Minibinder design against a winged helix-turn-helix protein

A phenylalanine on a target helix sat in the middle of this site, with an aspartate one turn away and an extended loop alongside. The target was a winged helix-turn-helix domain-containing protein from an Alphaproteobacteria bacterium, possibly a single domain of it, and the binder was an 89-residue minibinder. Every structure and every verdict on binding here came from prediction, with nothing measured.

Target sequence: MDKEHPTRWTLYADPSSCVFLADFLKNSGFLEKIKLEPATDTNGVIRAEAVNIPALIFKTPIRLGELLDTLNKTKPSNPKSRNIIDHKAFTLDKTLGTLNLKKFPKSQEIRLTEKEVAVIDYLYSNSHRTVSRKELLTAVWDYAESVETHTLETHIYRLRQKIEVDPSAPRILCTDENGYTLKG

Starting binder: MIFEIKIIEGPDGELVISFRYEDPENGIDNEFYWELDLTKEQKKELKKEFGLVFRLEVSDKLSEEELAKALKAFRKKQNSVLKLVKKLR

The predicted pose of the binder on its target:
């Protein structure tokens, strides 16, 4: 048995995209693993949902190989790990808001605020791509893009002070021209 | 509304099957690229179908029944292309 039974994904897309995707998935051998739901108001995207995984967003034009690879690589937070993020550089208990760096085995337990936890959780769940400032503000603060704030930047600054060996040269919580990502 | 299927070549010589659906009245312009890691023999077979494989343009005043018929025709052609790729694997 080469394949684990993977995460059950549901793809929401406009009806015409669902027609195409259904036949593609059937011929690619993934139809039993992926449910398609036609939706209105997709706004030109495909939304992938699974239990204990934040939604993944795929914008057109969509590279189907990348979509399938992303779904296969993305694992749910099963009930055992629902509250624990186990990153290469740290562990984070989302319920307690406590982070422990792996690089220093006797390092102090680091306390994070609820918003700091939410930022890390969202970035960890979307590690397959860079997350824009706009998306992160909406996801964590439920803000519309038009809201004037430096809240995200302040939280990124604070997080880097807490988790990076050198906050001025971040290796874990990185910024590029398109947004933020959690490396590793 | 426009439905298109193309077989084109990417910058690195890879073969790409493009599926496109445009519905300007509803602000829809969806496009899917299937980049295939194919052997030389498989590429040779797909290049026989190179270019515009399918195009269907339908009126923006279609009834629901007419739209369903057009989507059925698109689906048949899409399945033919997908079966060709599957045979080549």
């Amino acid at each position: 048995m080469d394949k684990e039974h993977p995460t059950r994904w549901t793809l929401y897309a406009d009806p015409s995209s669902c027609v195409f995707l259904a036949d593609f998935l059937k011929n690619s051998g993934f139809l039993e693993k992926i449910k398609l739901e036609p939706a209105t108001d997709t706004n030109g995207v495909i939304r992938a949902e699974a239990v204990n995984i934040p939604a993944l967003i795929f914008k057109t034009p969509i590279r189907l190989g990348e979509l399938l690879d992303t779904l296969n690589k993305t694992k749910p937070s099963n009930p055992k790990s629902r509250n624990i993020i186990d990153h290469k550089a740290f562990t984070l208990d989302k319920t307690l808001g406590t982070l422990n760096l792996k690089k220093f085995p006797k390092s102090q337990e680091i306390r994070l605020t609820e918003k700091e936890v939410a930022v890390i959780d969202y970035l960890y769940s979307n590690s397959h791509r860079t997350v824009s400032r706009k998306e992160l503000l909406t996801a964590v603060w439920d803000y519309a893009e038009s809201v004037e704030t430096h809240t995200l930047e302040t939280h990124i600054y604070r997080l880097r002070q807490k988790i990076e060996v050198d906050p001025s040269a971040p290796r874990i919580l990185c910024t590029d021209e398109n947004g933020y990502t959690l490396k590793g | 509304m426009i439905f298109e299927i193309k077989i084109i070549e990417g910058p690195d010589g890879e073969l790409v099957i493009s599926f496109r659906y445009e519905d300007p009245e509803n602000g829809i312009d969806n496009e899917f690229y299937w980049e295939l890691d194919l052997t030389k023999e498989q590429k040779k077979e797909l290049k026989k179908e190179f270019g515009l494989v399918f195009r269907l343009e339908v009126s923006d005043k279609l009834s629901e029944e007419e739209l369903a018929k057009a989507l059925k025709a698109f689906r048949k052609k899409q399945n033919s292309v997908l079966k060709l790729v599957k045979k080549l694997r």

The binder's third strand paired with the backbone of target Ile62 and Leu64, its second strand touched target Ser16 and Phe20, and its second helix lay along the target helix from Val19 to Asn27. Each round made substitutions in the template, meaning the best binder up to that point.

Round 1 changed glutamate 9 to aspartate and glutamine 78 to arginine. Glu9, on the first strand, had no lasting target contact, while Gln78, on the second helix, rested against target Phe20 and hydrogen-bonded to its backbone. The predicted effect was positive, and both substitutions entered the template. Arg78 formed a salt bridge with target Asp23, and binder Asp12 gained one with target Arg63. Since Asp9 made no lasting contact either, the charge pair at 78 was the likelier cause, though it was not tested alone.

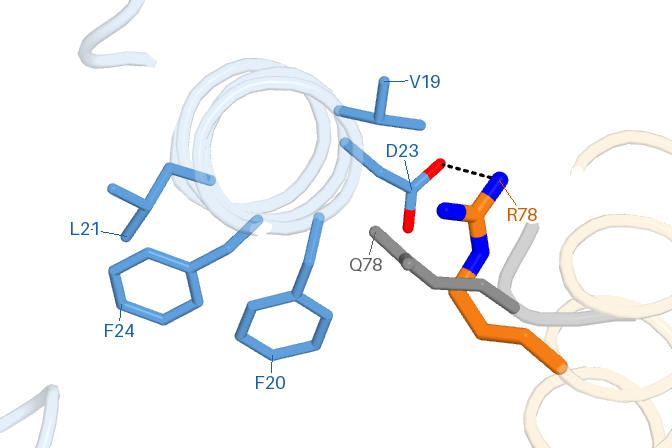
Glutamine 78 to arginine near target Phe20 and Asp23, with the old side chain gray, the new one orange and target residues blue. Throughout, dashed lines are the polar contacts of just the one model drawn; the description keeps to bonds found in a majority of the models.

Round 2 changed tyrosine 33 to valine and glutamate 35 to arginine, both on the third strand. Tyr33 lay against target Pro61 and Arg63 and shared in the backbone pairing, and Glu35 formed a salt bridge with that arginine. Computed binding went down sharply, and the template was kept. The variant could not be placed reliably on the target. Repulsion between binder Arg35 and target Arg63 was a plausible cause, but the valine may also have contributed.

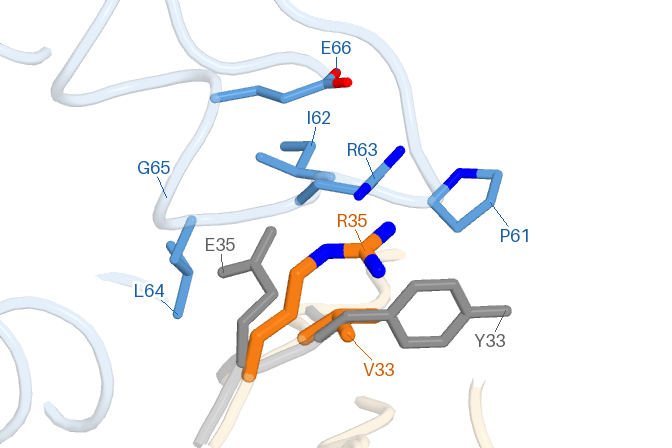
Tyrosine 33 to valine and glutamate 35 to arginine, laid onto the earlier design's pose beside target Pro61 through Glu66.

In round 3, tryptophan 34 went to phenylalanine and arginine 78 to aspartate. Trp34, on the third strand, touched target Phe20, Phe24 and Asn27, and Arg78 paired with target Asp23. This variant was predicted to bind far worse and was dropped. No dependable bound structure emerged. The smaller ring may have covered the target helix less well, and Asp78 would have brought a like charge toward target Asp23.

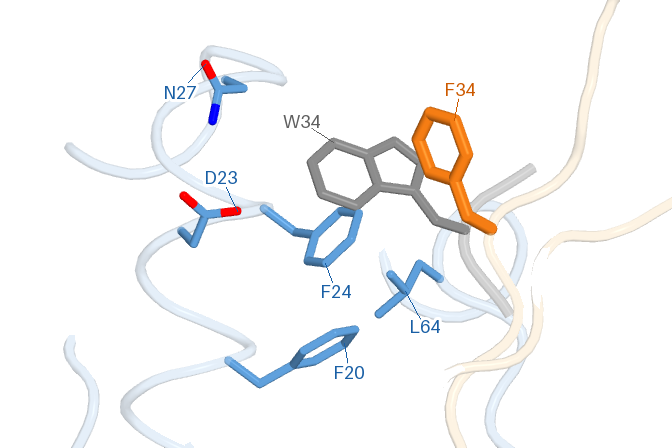
Tryptophan 34 to phenylalanine, with target Phe20, Phe24, Asn27 and Leu64.

Round 4 took arginine 75 to leucine and lysine 86 to asparagine on the second helix. In this template Arg75 only grazed target Val19, and Lys86 hydrogen-bonded to target Asn27. The predicted effect was negative, so neither was retained. Leu75 settled against target Phe20 and Asp23, but Asn86 found no stable partner. Losing the hydrogen bond, or two positive charges from the helix facing target Asp23, may have outweighed the new packing.

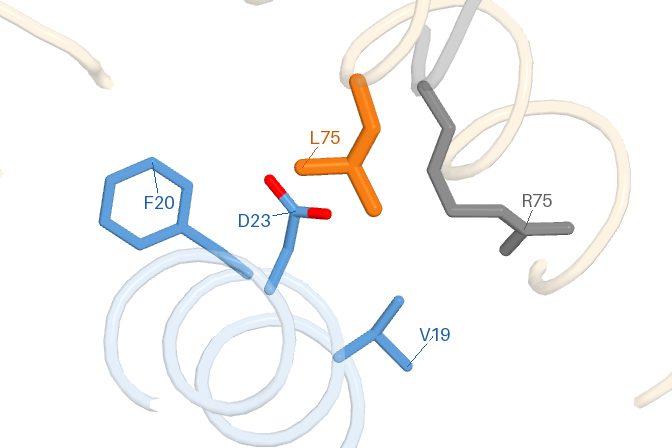
Arginine 75 to leucine, with target Val19, Phe20 and Asp23.

Round 5 changed tyrosine 33 to leucine alone, replacing the ring that lay on target Pro61 and Arg63. Computed binding went up by a large margin, and this design became the template. Leu33 kept the same partners and backbone hydrogen bonds. Elsewhere, binder Trp34, Arg78 and Asn79 gained contact with target Leu64, Phe20 and Asp23 respectively, while a few contacts lapsed, including the binder's Asp12 salt bridge. Leucine perhaps fitted the proline ring and the arginine's nonpolar stem more neatly, letting the rest of the interface settle.

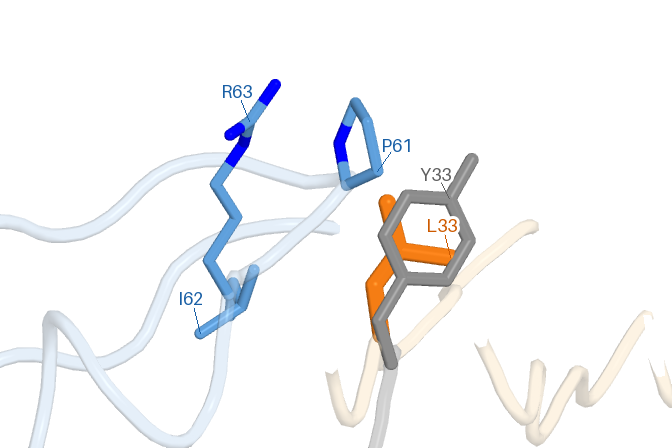
Tyrosine 33 to leucine, with target Pro61, Ile62 and Arg63.

Round 6 combined phenylalanine 32 to leucine with arginine 75 to serine. Phe32 reached from the third strand into a pocket of target Ser17, Phe20, Leu21, Ile46, Ile62 and Leu64. Arg75 by now touched target Val19 and formed a salt bridge with Asp23. The pair was predicted to bind much worse and was discarded. Leu32 fell short of target Ile46, and Ser75 lost the salt bridge, so an underfilled pocket and a missing charge were both credible explanations.

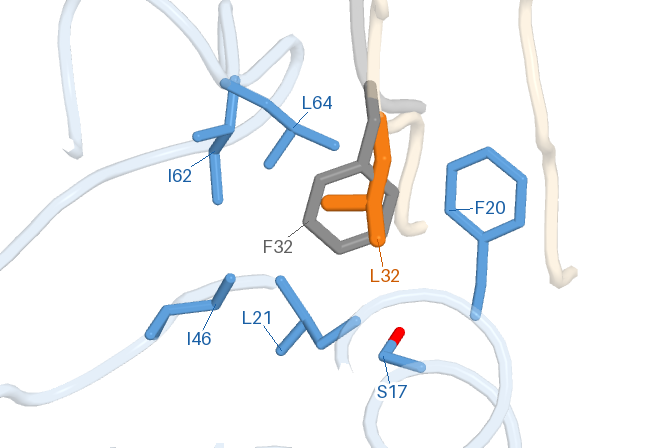
Phenylalanine 32 to leucine among target Ser17, Phe20, Leu21, Ile46, Ile62 and Leu64.

Round 7 changed tyrosine 21 to glutamine on the second strand, where the ring leaned on target Ser16. Computed binding went down, and the tyrosine stayed. Gln21 made a hydrogen bond to the same serine, which suggested that a flexible polar contact was worth less here than the broad face of a ring.

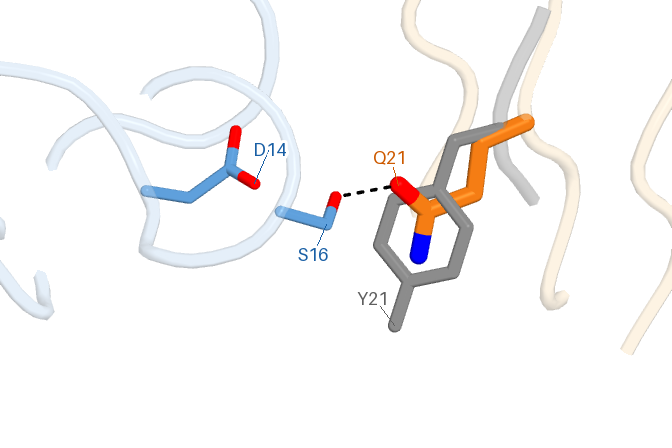
Tyrosine 21 to glutamine, with target Asp14 and Ser16.

In round 8, phenylalanine 19 went to valine and asparagine 79 to threonine. Phe19, on the second strand, met target Phe20, and Asn79, on the second helix, met target Asp23. The predicted effect was strongly negative, leaving the template unchanged. Val19 still touched target Phe20, but binder Arg78 no longer did, and Thr79 had no lasting contact. Loss of ring-to-ring packing may have mattered, although the two substitutions could not be separated.

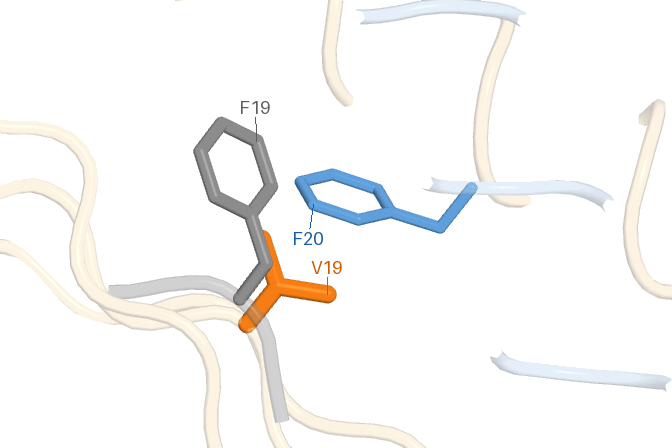
Phenylalanine 19 to valine beside target Phe20.

Round 9 changed glutamate 31 to isoleucine. Glu31, on the third strand, rested on target Pro61 and made backbone hydrogen bonds with Thr60 and Ile62. The variant was predicted to bind far worse and was set aside. Ile31 preserved all those contacts, so they did not explain the result. The binder's helix lost some packing against target Phe20, Asp23 and Phe24, possibly reflecting a shift in how the binder sat.

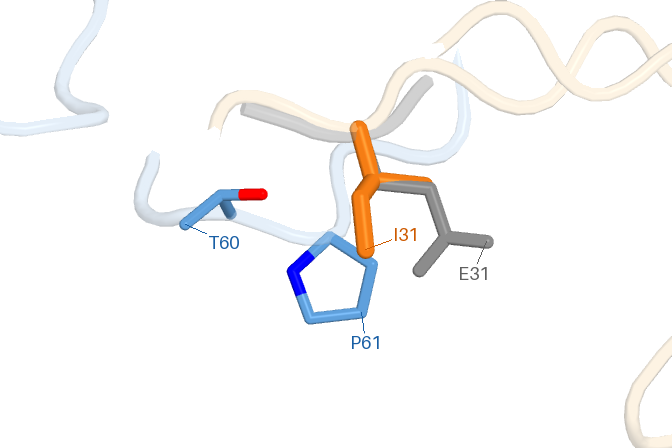
Glutamate 31 to isoleucine, with target Thr60 and Pro61.

Round 10 took phenylalanine 19 to methionine, replacing the ring next to target Phe20. Computed binding fell steeply, and the template kept Phe19. Met19 still reached target Phe20, and no other contact changed. Taken with the valine variant, this suggested that the position needed a flat aromatic surface, which neither nonpolar replacement supplied.

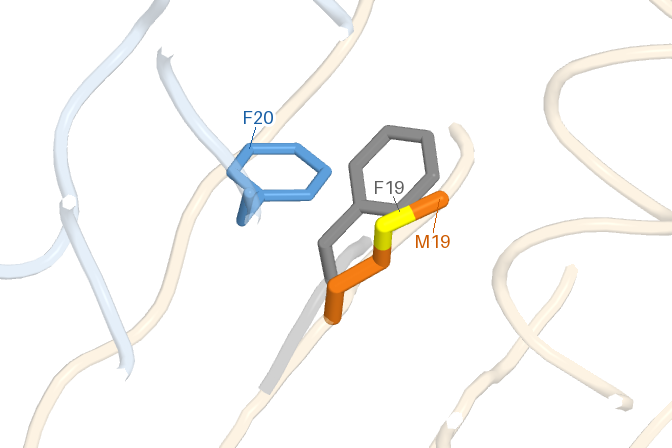
Phenylalanine 19 to methionine beside target Phe20.

Round 11 changed leucine 33 to methionine, where the leucine lay against target Pro61 and Arg63. The predicted effect was large and negative, and Leu33 remained. The modelled complex was too uncertain to show new contacts. Methionine is similar in size but unbranched and more flexible, so it may have supported the strand pairing less well than leucine or tyrosine.

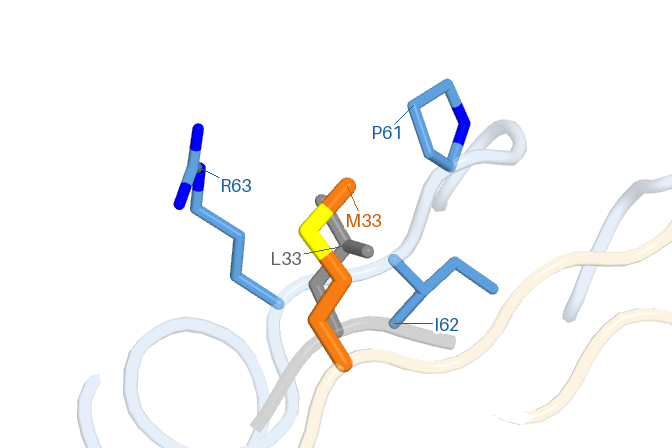
Leucine 33 to methionine, with target Pro61, Ile62 and Arg63.

Round 12 paired isoleucine 28 to serine with arginine 75 to tyrosine. Ile28, early in the third strand, just brushed target Asn43, while Arg75 contacted target Val19 and Asp23. Computed binding went down a long way, and neither substitution was kept. Ser28 made only glancing contact with target Asp14, Asn43 and Gly44, as did Tyr75 with target Ser16. The lost salt bridge to target Asp23 was a likely contributor, though the serine's share was unknown.

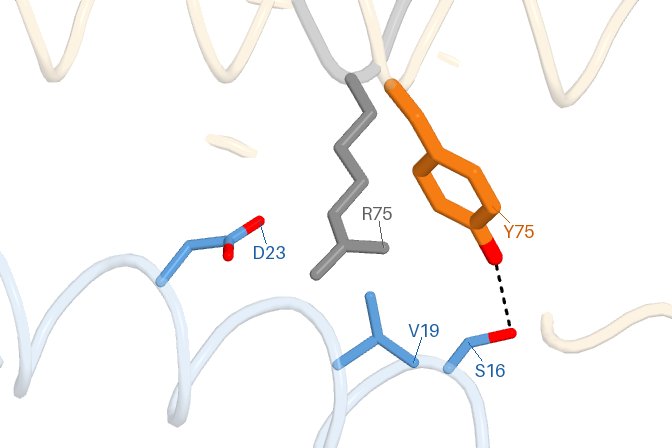
Arginine 75 to tyrosine, with target Ser16, Val19 and Asp23.

In round 13, aspartate 29 went to asparagine and asparagine 79 to leucine. Asp29, on the third strand, lightly touched target Asn43 and Thr60, and Asn79 lay against target Asp23. The design was predicted to bind better, and both substitutions joined the template. Asn29 made a backbone hydrogen bond to target Asn43, and Leu79 kept the contact with target Asp23. The gain could have come from the new bond, from leucine's greater preference for helices, or from both.

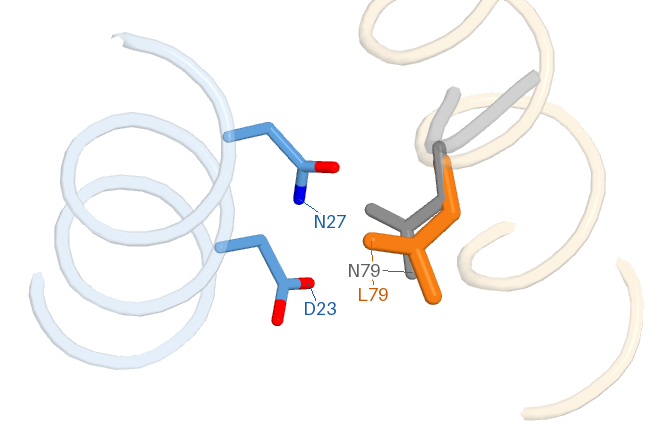
Asparagine 79 to leucine, with target Asp23 and Asn27.

Round 14 changed valine 16 to leucine and leucine 82 to phenylalanine. Val16, on the second strand, had no regular target partner, while Leu82, on the second helix, covered target Asp23, Phe24 and Asn27. Computed binding was essentially unchanged, so the template stood. Phe82 added target Phe20 to those contacts, and Leu16 skimmed target Arg63. Position 82 seemed to have room for a ring, with no evident benefit in this pairing.

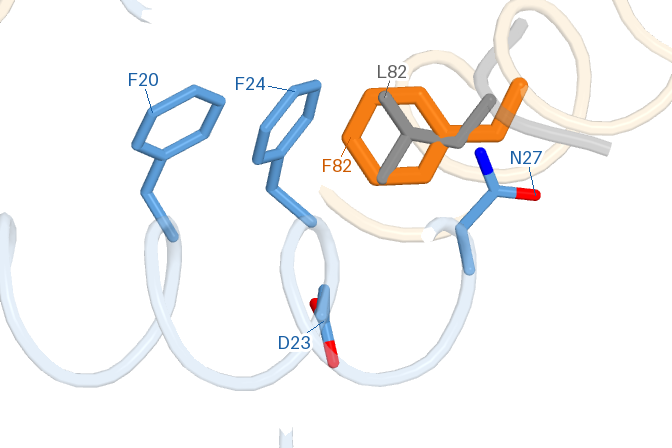
Leucine 82 to phenylalanine, with target Phe20, Asp23, Phe24 and Asn27.

Round 15 changed phenylalanine 32 to tyrosine and leucine 33 to phenylalanine. Phe32 filled the largely nonpolar target pocket, and Leu33 faced target Pro61 and Arg63. The predicted effect was strongly negative, and both were rejected. Tyr32 hydrogen-bonded to target Ser17 but lost Phe20 and Ile46, whereas Phe33 kept the leucine's contacts. The hydroxyl may have displaced the ring within the pocket, and restoring an aromatic residue at 33 may have undone the gain of round 5.

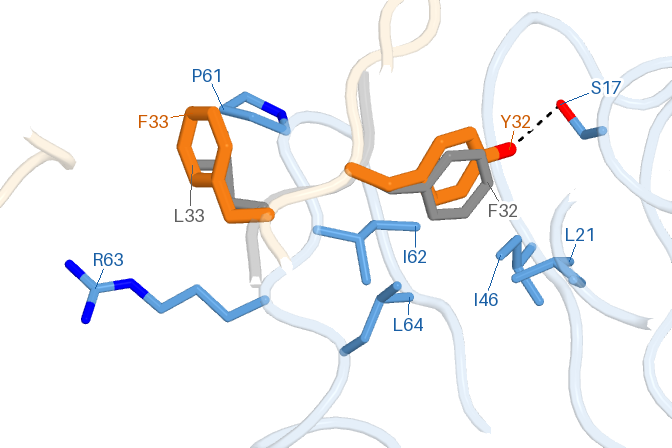
Phenylalanine 32 to tyrosine and leucine 33 to phenylalanine, with target Ser17, Ile46, Pro61 and Arg63.

The best design overall was the template from round 13, predicted to bind far better than the start and modelled with a confident interface. It carried glutamate 9 to aspartate, aspartate 29 to asparagine, tyrosine 33 to leucine, glutamine 78 to arginine and asparagine 79 to leucine.

Final binder: MIFEIKIIDGPDGELVISFRYEDPENGINNEFLWELDLTKEQKKELKKEFGLVFRLEVSDKLSEEELAKALKAFRKKRLSVLKLVKKLR

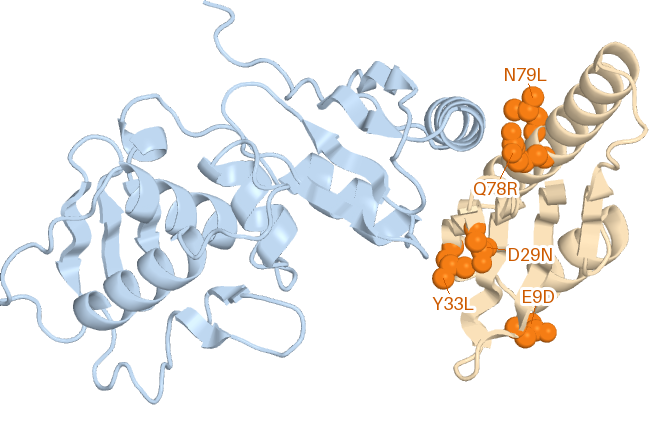
The whole final complex, with the target pale blue, the binder pale orange and the side chains that differ from the start as orange spheres.

The predictions favored a binder strand paired with target Ile62 and Leu64, carrying phenylalanine at 32 for the pocket, leucine at 33 against target Pro61 and Arg63, tryptophan at 34 against target Phe24, and glutamates at 31 and 35, the latter opposite target Arg63. On the neighbouring strand they favored aromatic rings at 19 and 21, facing target Phe20 and Ser16. On the helix they favored arginines at 75 and 78 around target Asp23, with leucine at 79 and a large nonpolar residue at 82. Single substitutions supported the choices at 19, 21, 31 and 33, while the rest were inferred from paired changes. For computed binding, the changes to avoid were removing the rings at 19 or 21, placing isoleucine at 31 or methionine at 33, and probably shrinking or hydroxylating the side chain at 32 or giving up the charges that complemented target Asp23 and Arg63.